Researcher: What surface does the binder cover on the REDY-like protein HapK from Algoriphagus?

Modeller: A helical patch where charged and polar side chains surround a small nonpolar stretch. The structures and outcomes here are all model predictions, with no experimental test behind them.

Researcher: The target sequence is MKKVIITAKVEDSAKWEEGFRTHGELFKRQTCASPIHISIQEGNEVALIFEVENLDTYMKILETEGPAAMANDGVIRETVKIFVMDKEFHL

The starting design, an 88-residue minibinder and our current lead, is SRRERLFDSLFSFIRERLPEKAYKYVRNYIRVALEHYFEKHGEQFAGNEERRREAFEVFSSILENFKEYLSEEDLDELRRRFREFLEQ

Computed backbone of the complex, before any changes:
Amino acid sequence: MKKVIITAKVEDSAKWEEGFRTHGELFKRQTCASPIHISIQEGNEVALIFEVENLDTYMKILETEGPAAMANDGVIRETVKIFVMDKEFHL
Amino acid sequence: SRRERLFDSLFSFIRERLPEKAYKYVRNYIRVALEHYFEKHGEQFAGNEERRREAFEVFSSILENFKEYLSEEDLDELRRRFREFLEQ
């Protein structure tokens, strides 16, 4: 499983969360594992952390359907950052 | 245009089967996703079976989002209309 963090700015945090919660089938097709953790910050900034079973499938579907889902949720696309975790620090 | 005739065909079908709020959601999702796809990959599918197959798979993937809104029969009709568009 690959761990992914996404951050973005949105037009309206409440609208974003409402839309985000409708994408369960999309996230399942993207091979996202349950749960997806979200954080909503002041200034309409959101963060997600989740795991994916297949990163290539995730990215391919994101490329083709991401624009539609983001438009629905009011995501400001140029602010989206995607971090795929590839390093570990073991305590 | 050829693209607009496709959208008219898909959306008139969906409009008859969904209440206004759901119709607008499904319509907007399909329009944005397909316009993005066409902008990136073009609309010329004649003479290229691989390209038609790939586009059909993309559309089928988009429709998976709507299983709770539309019956499987309705989804199959939308697939049929899109396949017709690809074969023009």
């Amino acid at each position: 499983m690959k761990k992914v963090i996404i951050t973005a700015k949105v037009e309206d945090s409440a609208k974003w969360e409402e839309g985000f919660r409708t994408h369960g089938e999309l996230f399942k097709r993207q091979t996202c594992a349950s749960p997806i953790h979200i954080s909503i910050q002041e200034g309409n900034e959101v963060a997600l952390i989740f795991e994916v079973e297949n990163l290539d499938t995730y990215m391919k579907i994101l490329e083709t359907e991401g624009p539609a889902a983001m438009a629905n949720d009011g995501v400001i696309r140029e602010t989206v950052k995607i971090f795929v975790m590839d390093k570990e620090f073991h305590l | 245009s050829r693209r607009e005739r496709l959208f008219d065909s898909l959306f008139s079908f969906i409009r008859e089967r969904l209440p206004e709020k759901a119709y607008k959601y499904v319509r907007n999702y399909i329009r944005v996703a397909l316009e993005h796809y066409f902008e990136k990959h073009g609309e010329q599918f004649a003479g290229n079976e691989e390209r038609r197959r790939e586009a059909f798979e993309v559309f089928s993937s988009i429709l998976e989002n709507f299983k709770e809104y539309l019956s499987e029969e309705d989804l199959d009709e939308l697939r049929r209309r899109f396949r017709e568009f690809l074969e023009q």

How does Y25Q/I62R/N65L compare with it in affinity?

Modeller: It is predicted to fall short. In the lead, binder Tyr25 rests on target Asn72, while binder Ile62 packs against target Glu65 and binder Asn65 hydrogen-bonds to target Arg29 and Glu65. The mutant has no reliable placement. Leucine cannot make those hydrogen bonds, a plausible cost, though any of the three mutations could contribute.

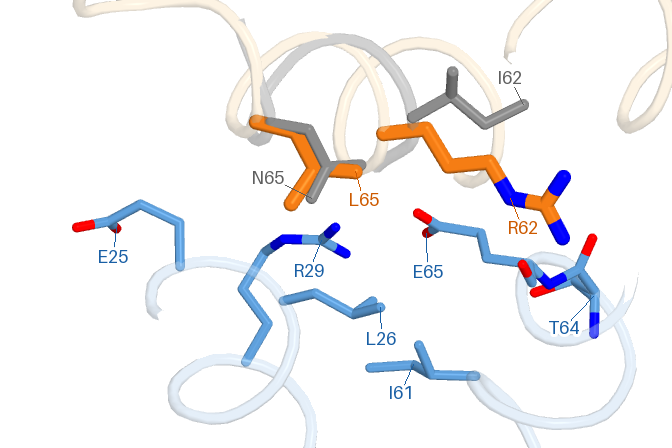
N65L and I62R overlaid on the earlier pose near target Leu26, Arg29 and Glu65, with old side chains gray, new ones orange and target residues blue. These views use one predicted model apiece and draw its polar contacts as dashes; the text follows the consensus of the predictions, so the two can differ.

Researcher: Give me a call on A33V/E64A: keep, cut or indifferent?

Modeller: Cut; predicted binding worsens. Binder Ala33 only grazes target Thr64 and Ala68, and binder Glu64 lies against target Arg29. Valine may crowd the first site, while alanine removes a negative charge beside the arginine. With the mutant's position uncertain, both are inferences.

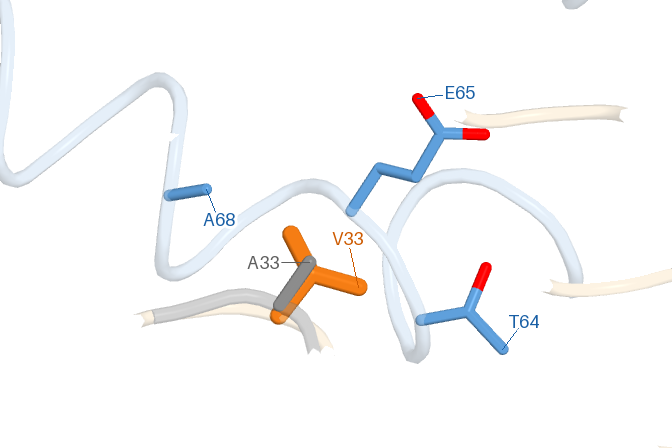
A33V overlaid on the earlier pose, beside target Thr64, Glu65 and Ala68.

Researcher: After Y29R/V32L, how well does it bind?

Modeller: Probably less well, by the model's estimate. Binder Tyr29 hydrogen-bonds to target Glu65 and covers target Ala68 and Ala69, while binder Val32 sits on target Pro67 and Ala68. No convincing complex emerges. Arginine could pair with glutamate, but may cover the alanines less well than a flat ring.

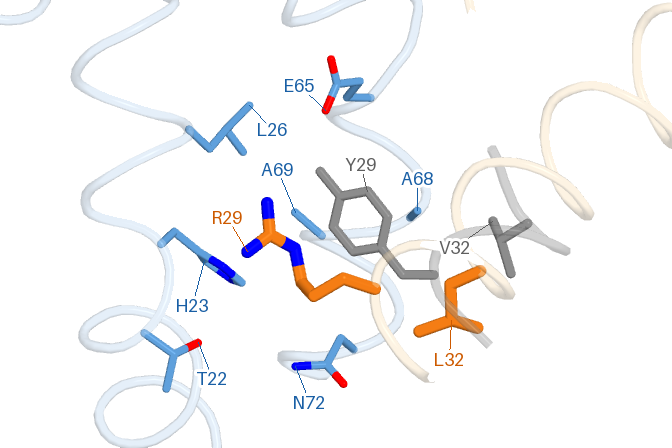
Y29R and V32L with target Glu65, Ala68, Ala69 and Asn72.

Researcher: How does I62V/E64D measure up to the current lead?

Modeller: It comes out weaker in the prediction, without a settled binding position. Each side chain loses one carbon while keeping its character, so binder positions 62 and 64 may no longer reach target Glu65 and Arg29, respectively.

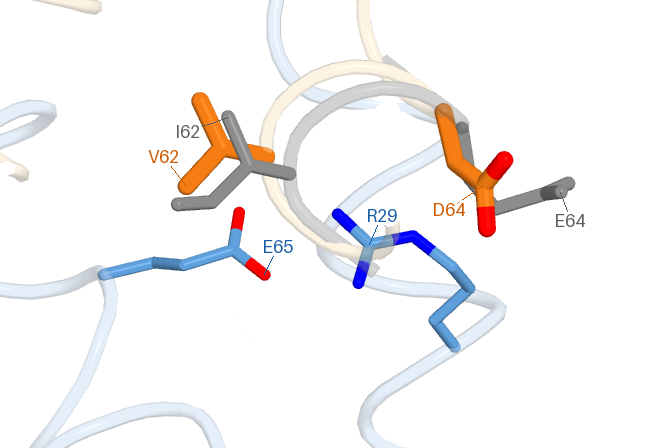
I62V and E64D beside target Arg29 and Glu65.

Researcher: Keep or cut V32L/E54R/I62V?

Modeller: Cut; modelled binding declines. Binder Glu54 has no lasting target contact, whereas the other two mutations alter packing on target Pro67, Ala68 and Glu65. The mutant's placement is unclear. Both packing mutations appear in earlier weaker mutants, but never alone, so blame cannot be assigned.

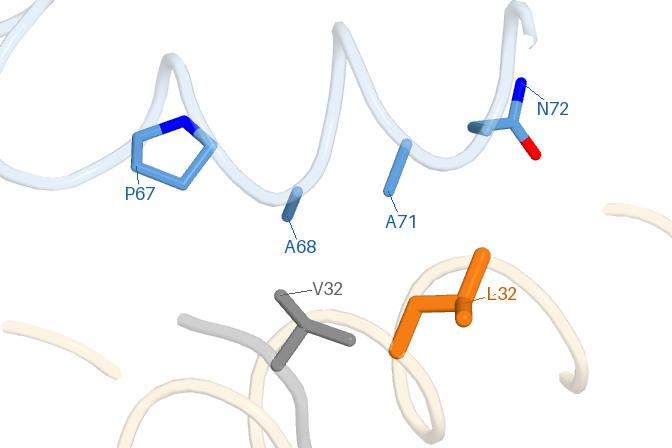
V32L with target Pro67, Ala68, Ala71 and Asn72.

Researcher: What happens to binding with Y25N/Y29F/S61I?

Modeller: It is expected to weaken, and the model cannot place the binder with certainty. Phenylalanine lacks the hydroxyl that binder Tyr29 can offer target Glu65. Isoleucine cannot reproduce binder Ser61's side-chain hydrogen bonds to target Arg29 and Glu65, and asparagine removes the ring resting on target Asn72. These losses may add up.

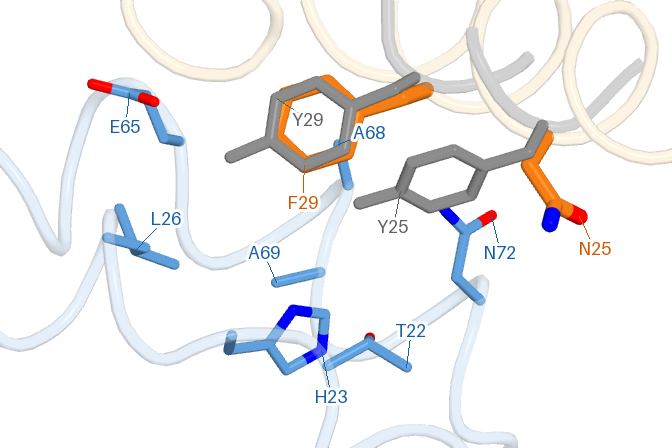
Y29F and Y25N near target Glu65, Ala68, Ala69 and Asn72.

Researcher: How does Y29R/H36Y/E64N compare?

Modeller: Its predicted affinity trails the current lead's. Binder His36 hydrogen-bonds to the backbone of target Glu63 and leans on target Pro67, and a longer tyrosine may not fit that geometry. The mutant also gives up binder Tyr29's ring and the charge beside target Arg29, and has no dependable pose.

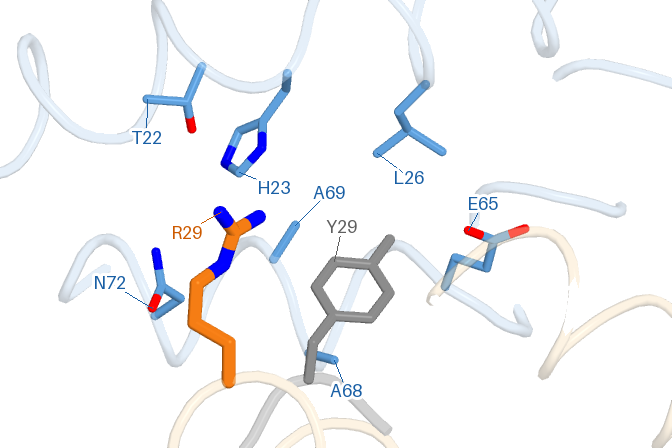
Y29R with target Leu26, Glu65, Ala68 and Ala69.

Researcher: Your call on N65Y/E68Y?

Modeller: Cut; computed binding drops. Binder Asn65 links target Arg29 and Glu65, while binder Glu68 merely brushes target Glu25. The new contacts are unresolved, but tyrosine, like leucine earlier, lacks the compact amide that can both donate and accept hydrogen bonds between those opposite charges.

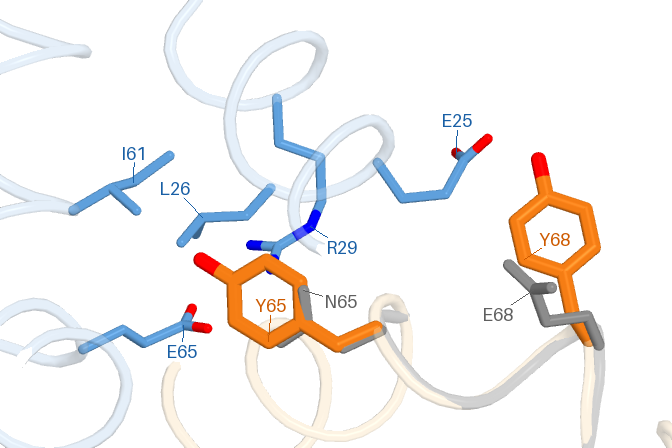
N65Y and E68Y overlaid on the earlier pose, near target Glu25, Arg29 and Glu65.

Researcher: And after I62L/E64D, how well does it bind?

Modeller: Probably less well, the model suggests, with no clear docking position. Leucine keeps isoleucine's size against target Glu65 but branches differently. Shape may matter there, or the shorter aspartate beside target Arg29 may explain both this mutant and I62V/E64D.

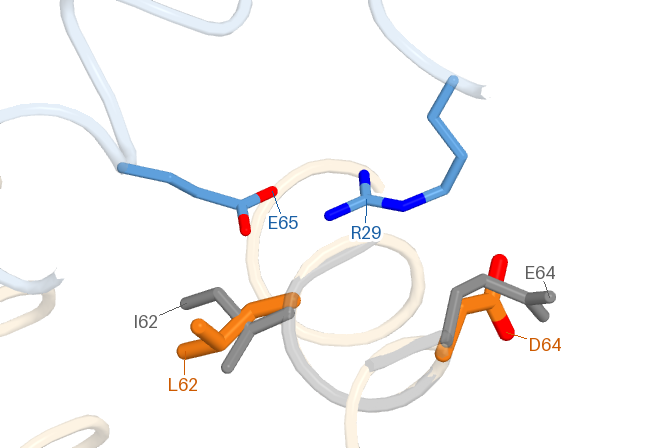
I62L and E64D beside target Arg29 and Glu65.

Researcher: Where does Y25L/A33F stand against the current lead?

Modeller: Below it in predicted affinity. Leucine replaces the binder ring lying on target Asn72, and phenylalanine adds considerable bulk near target Thr64 and Ala68. Lost packing or crowding could each explain why no stable arrangement is predicted.

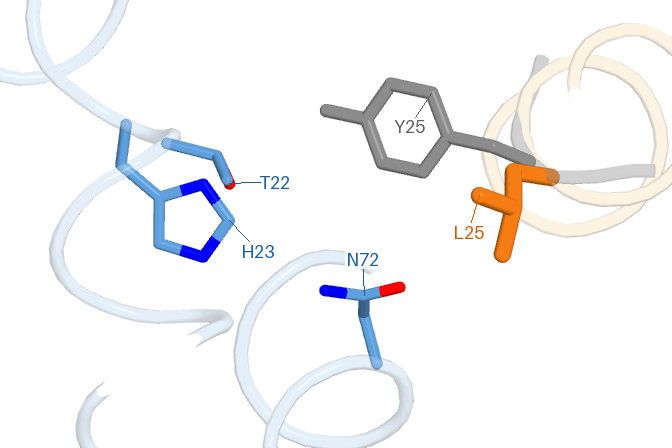
Y25L overlaid on the earlier pose, with target Thr22, His23 and Asn72.

Researcher: Is Y25K/Y29H/A33L a keep, a cut or indifferent?

Modeller: A cut; binding is modelled as poorer, and the pose is uncertain. Both binder tyrosines go. Flexible lysine may pack less well on target Asn72, and histidine may be too short to cover target Ala68 and Ala69 while reaching target Glu65. Binder position 33 also grows again.

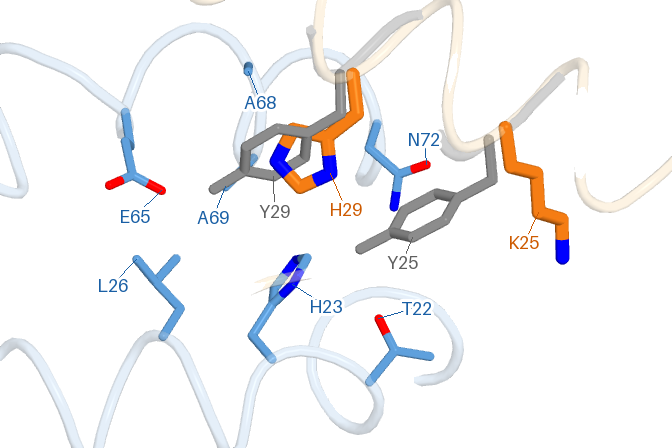
Y29H and Y25K overlaid on the earlier pose, near target Glu65, Ala68, Ala69 and Asn72.

Researcher: After I14L/E49P/S61N, how well does it bind?

Modeller: Probably better, according to the prediction, so it becomes the current lead with all three mutations. Binder positions 14 and 49 make no persistent target contact before or after. Binder Asn61 keeps the backbone hydrogen bond to target Arg29 but loses serine's other bonds to target Arg29 and Glu65. The contacts don't explain the gain; an effect on the binder's fold is possible.

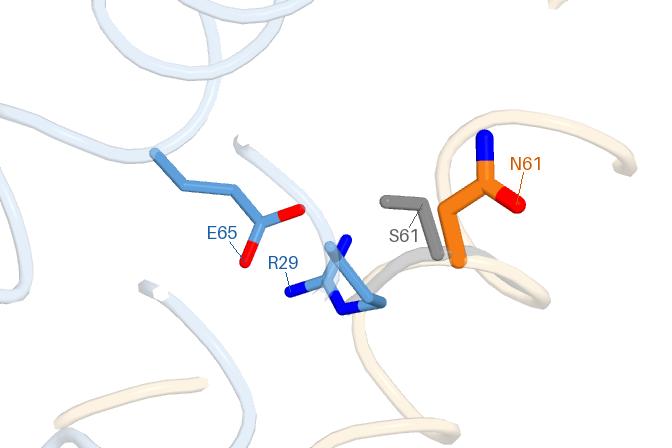
S61N beside target Arg29 and Glu65.

Researcher: How does V32G/H36Y compare with this lead?

Modeller: It is predicted to fall far short, with no credible pose. Glycine removes the binder side chain covering target Pro67 and Ala68, and tends to destabilize helices. Tyrosine replaces binder His36, which in this lead bonds to target Glu63's backbone and packs against target Thr64 and Pro67. Neighbouring supports are probably disturbed together.

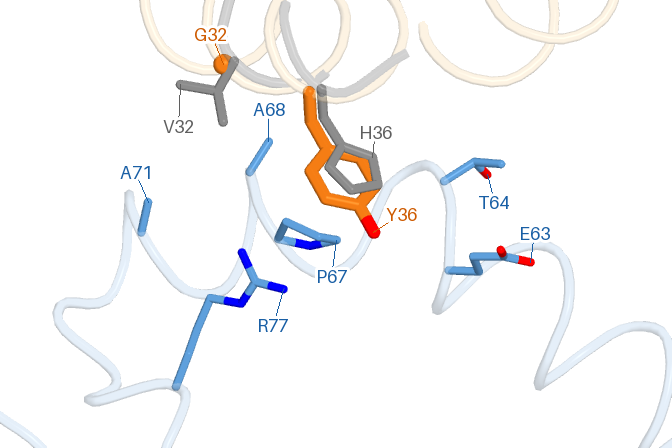
H36Y and V32G with target Glu63, Thr64, Pro67 and Ala68.

Researcher: What's the call on H36W/I62R?

Modeller: Cut; predicted binding worsens sharply. Tryptophan, like tyrosine, may be too large for binder His36's place by target Glu63 and Pro67. Arginine replaces binder Ile62's nonpolar packing on target Glu65, and although the charges are complementary, no well-defined complex appears.

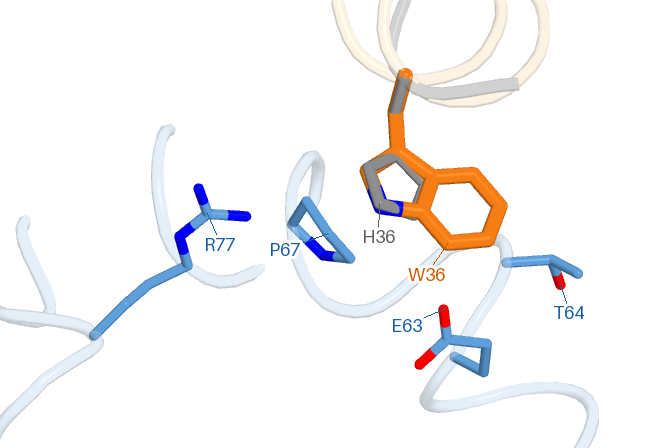
H36W overlaid on the earlier pose, with target Glu63, Thr64 and Pro67.

Researcher: With Y25W/A33G/K40R, how is binding?

Modeller: Probably much poorer, as modelled, and the placement is unreliable. Binder Lys40 forms a salt bridge with target Glu63, which arginine could in principle retain. Tryptophan enlarges the ring at target Asn72, and glycine may loosen the binder's second helix. Their separate effects are unknown.

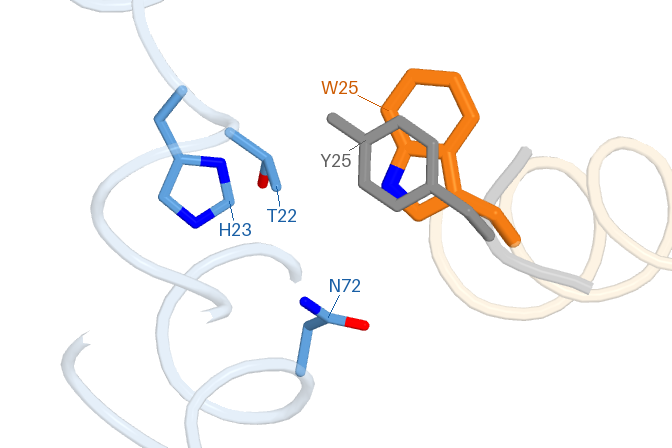
Y25W near target Thr22, His23 and Asn72.

Researcher: How does Y69L/D74E compare with the current lead?

Modeller: It outperforms it by a wide predicted margin, and both mutations carry forward. Neither position holds a lasting target contact, before or after. Elsewhere, binder Lys21 gains a salt bridge with target Glu18, and binder Tyr25 adds packing on target Thr22 and a backbone hydrogen bond to target Asn72. The pair may subtly reposition the binder's helices, though neither can be credited alone.

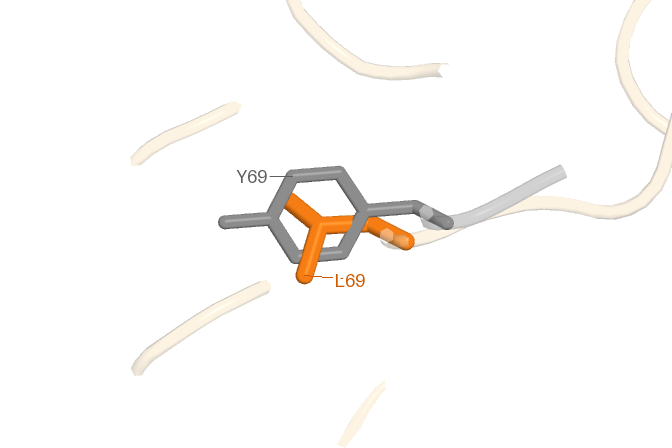
Y69L, with no target residue near enough to be drawn.

Researcher: Keep or cut V32T/A33L/E64T?

Modeller: Cut; computed binding falls steeply, leaving no trustworthy pose. Binder Val32 now covers target Pro67, Ala68 and Ala71, and threonine would bring a hydroxyl to that nonpolar spot. Leucine may crowd target Thr64 and Ala68. Binder Glu64 only skims target Glu25 and Arg29 here, so its direct contribution may be smaller.

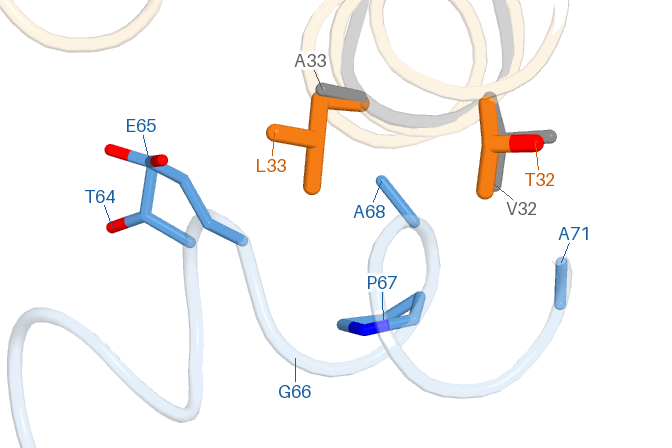
V32T and A33L overlaid on the earlier pose, with target Thr64, Pro67, Ala68 and Ala71.

Researcher: Which design is best overall?

Modeller: The one carrying I14L/E49P/S61N/Y69L/D74E. It is predicted to bind far better than the start, with a confidently modelled interface.

Its sequence is SRRERLFDSLFSFLRERLPEKAYKYVRNYIRVALEHYFEKHGEQFAGNPERRREAFEVFSNILENFKELLSEEELDELRRRFREFLEQ

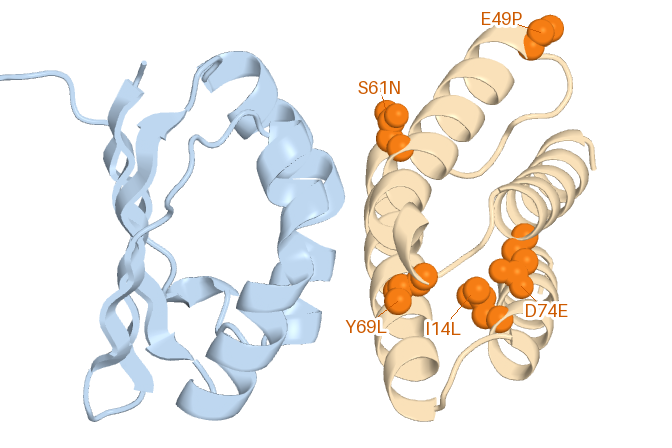
The whole final complex, with the target pale blue, the binder pale orange and side chains that differ from the start as orange spheres.

Researcher: So what does this target want from a binder?

Modeller: The predictions favor close, mostly nonpolar packing over target Pro67, Ala68, Ala69 and Ala71, supplied by binder Val32 and Tyr29. That tyrosine also hydrogen-bonds to target Glu65, against which binder Ile62 packs. Binder Tyr25 lays a ring on target Thr22 and Asn72.

Around these, they favor well-matched polar groups. Binder His36 bonds to target Glu63, binder Asn28 to target Asn72, and binder Asn65 to target Arg29, Glu65 and the Leu26 backbone. Binder Asn61's backbone also holds target Arg29. Binder Lys21, Lys40 and Lys67 pair with target Glu18, Glu63 and Glu25, respectively, although binder Glu68 leaves a like charge near that last glutamate.

The predictions argue against replacing either interface tyrosine, Val32, Ile62 or Asn65 on the binder, enlarging its Ala33 or His36, or putting glycine in its second helix. Since mutations always come in groups, these cautions are inferences. Both predicted gains include changes away from the contact face, so the favored approach is to preserve that face and explore the scaffold supporting it.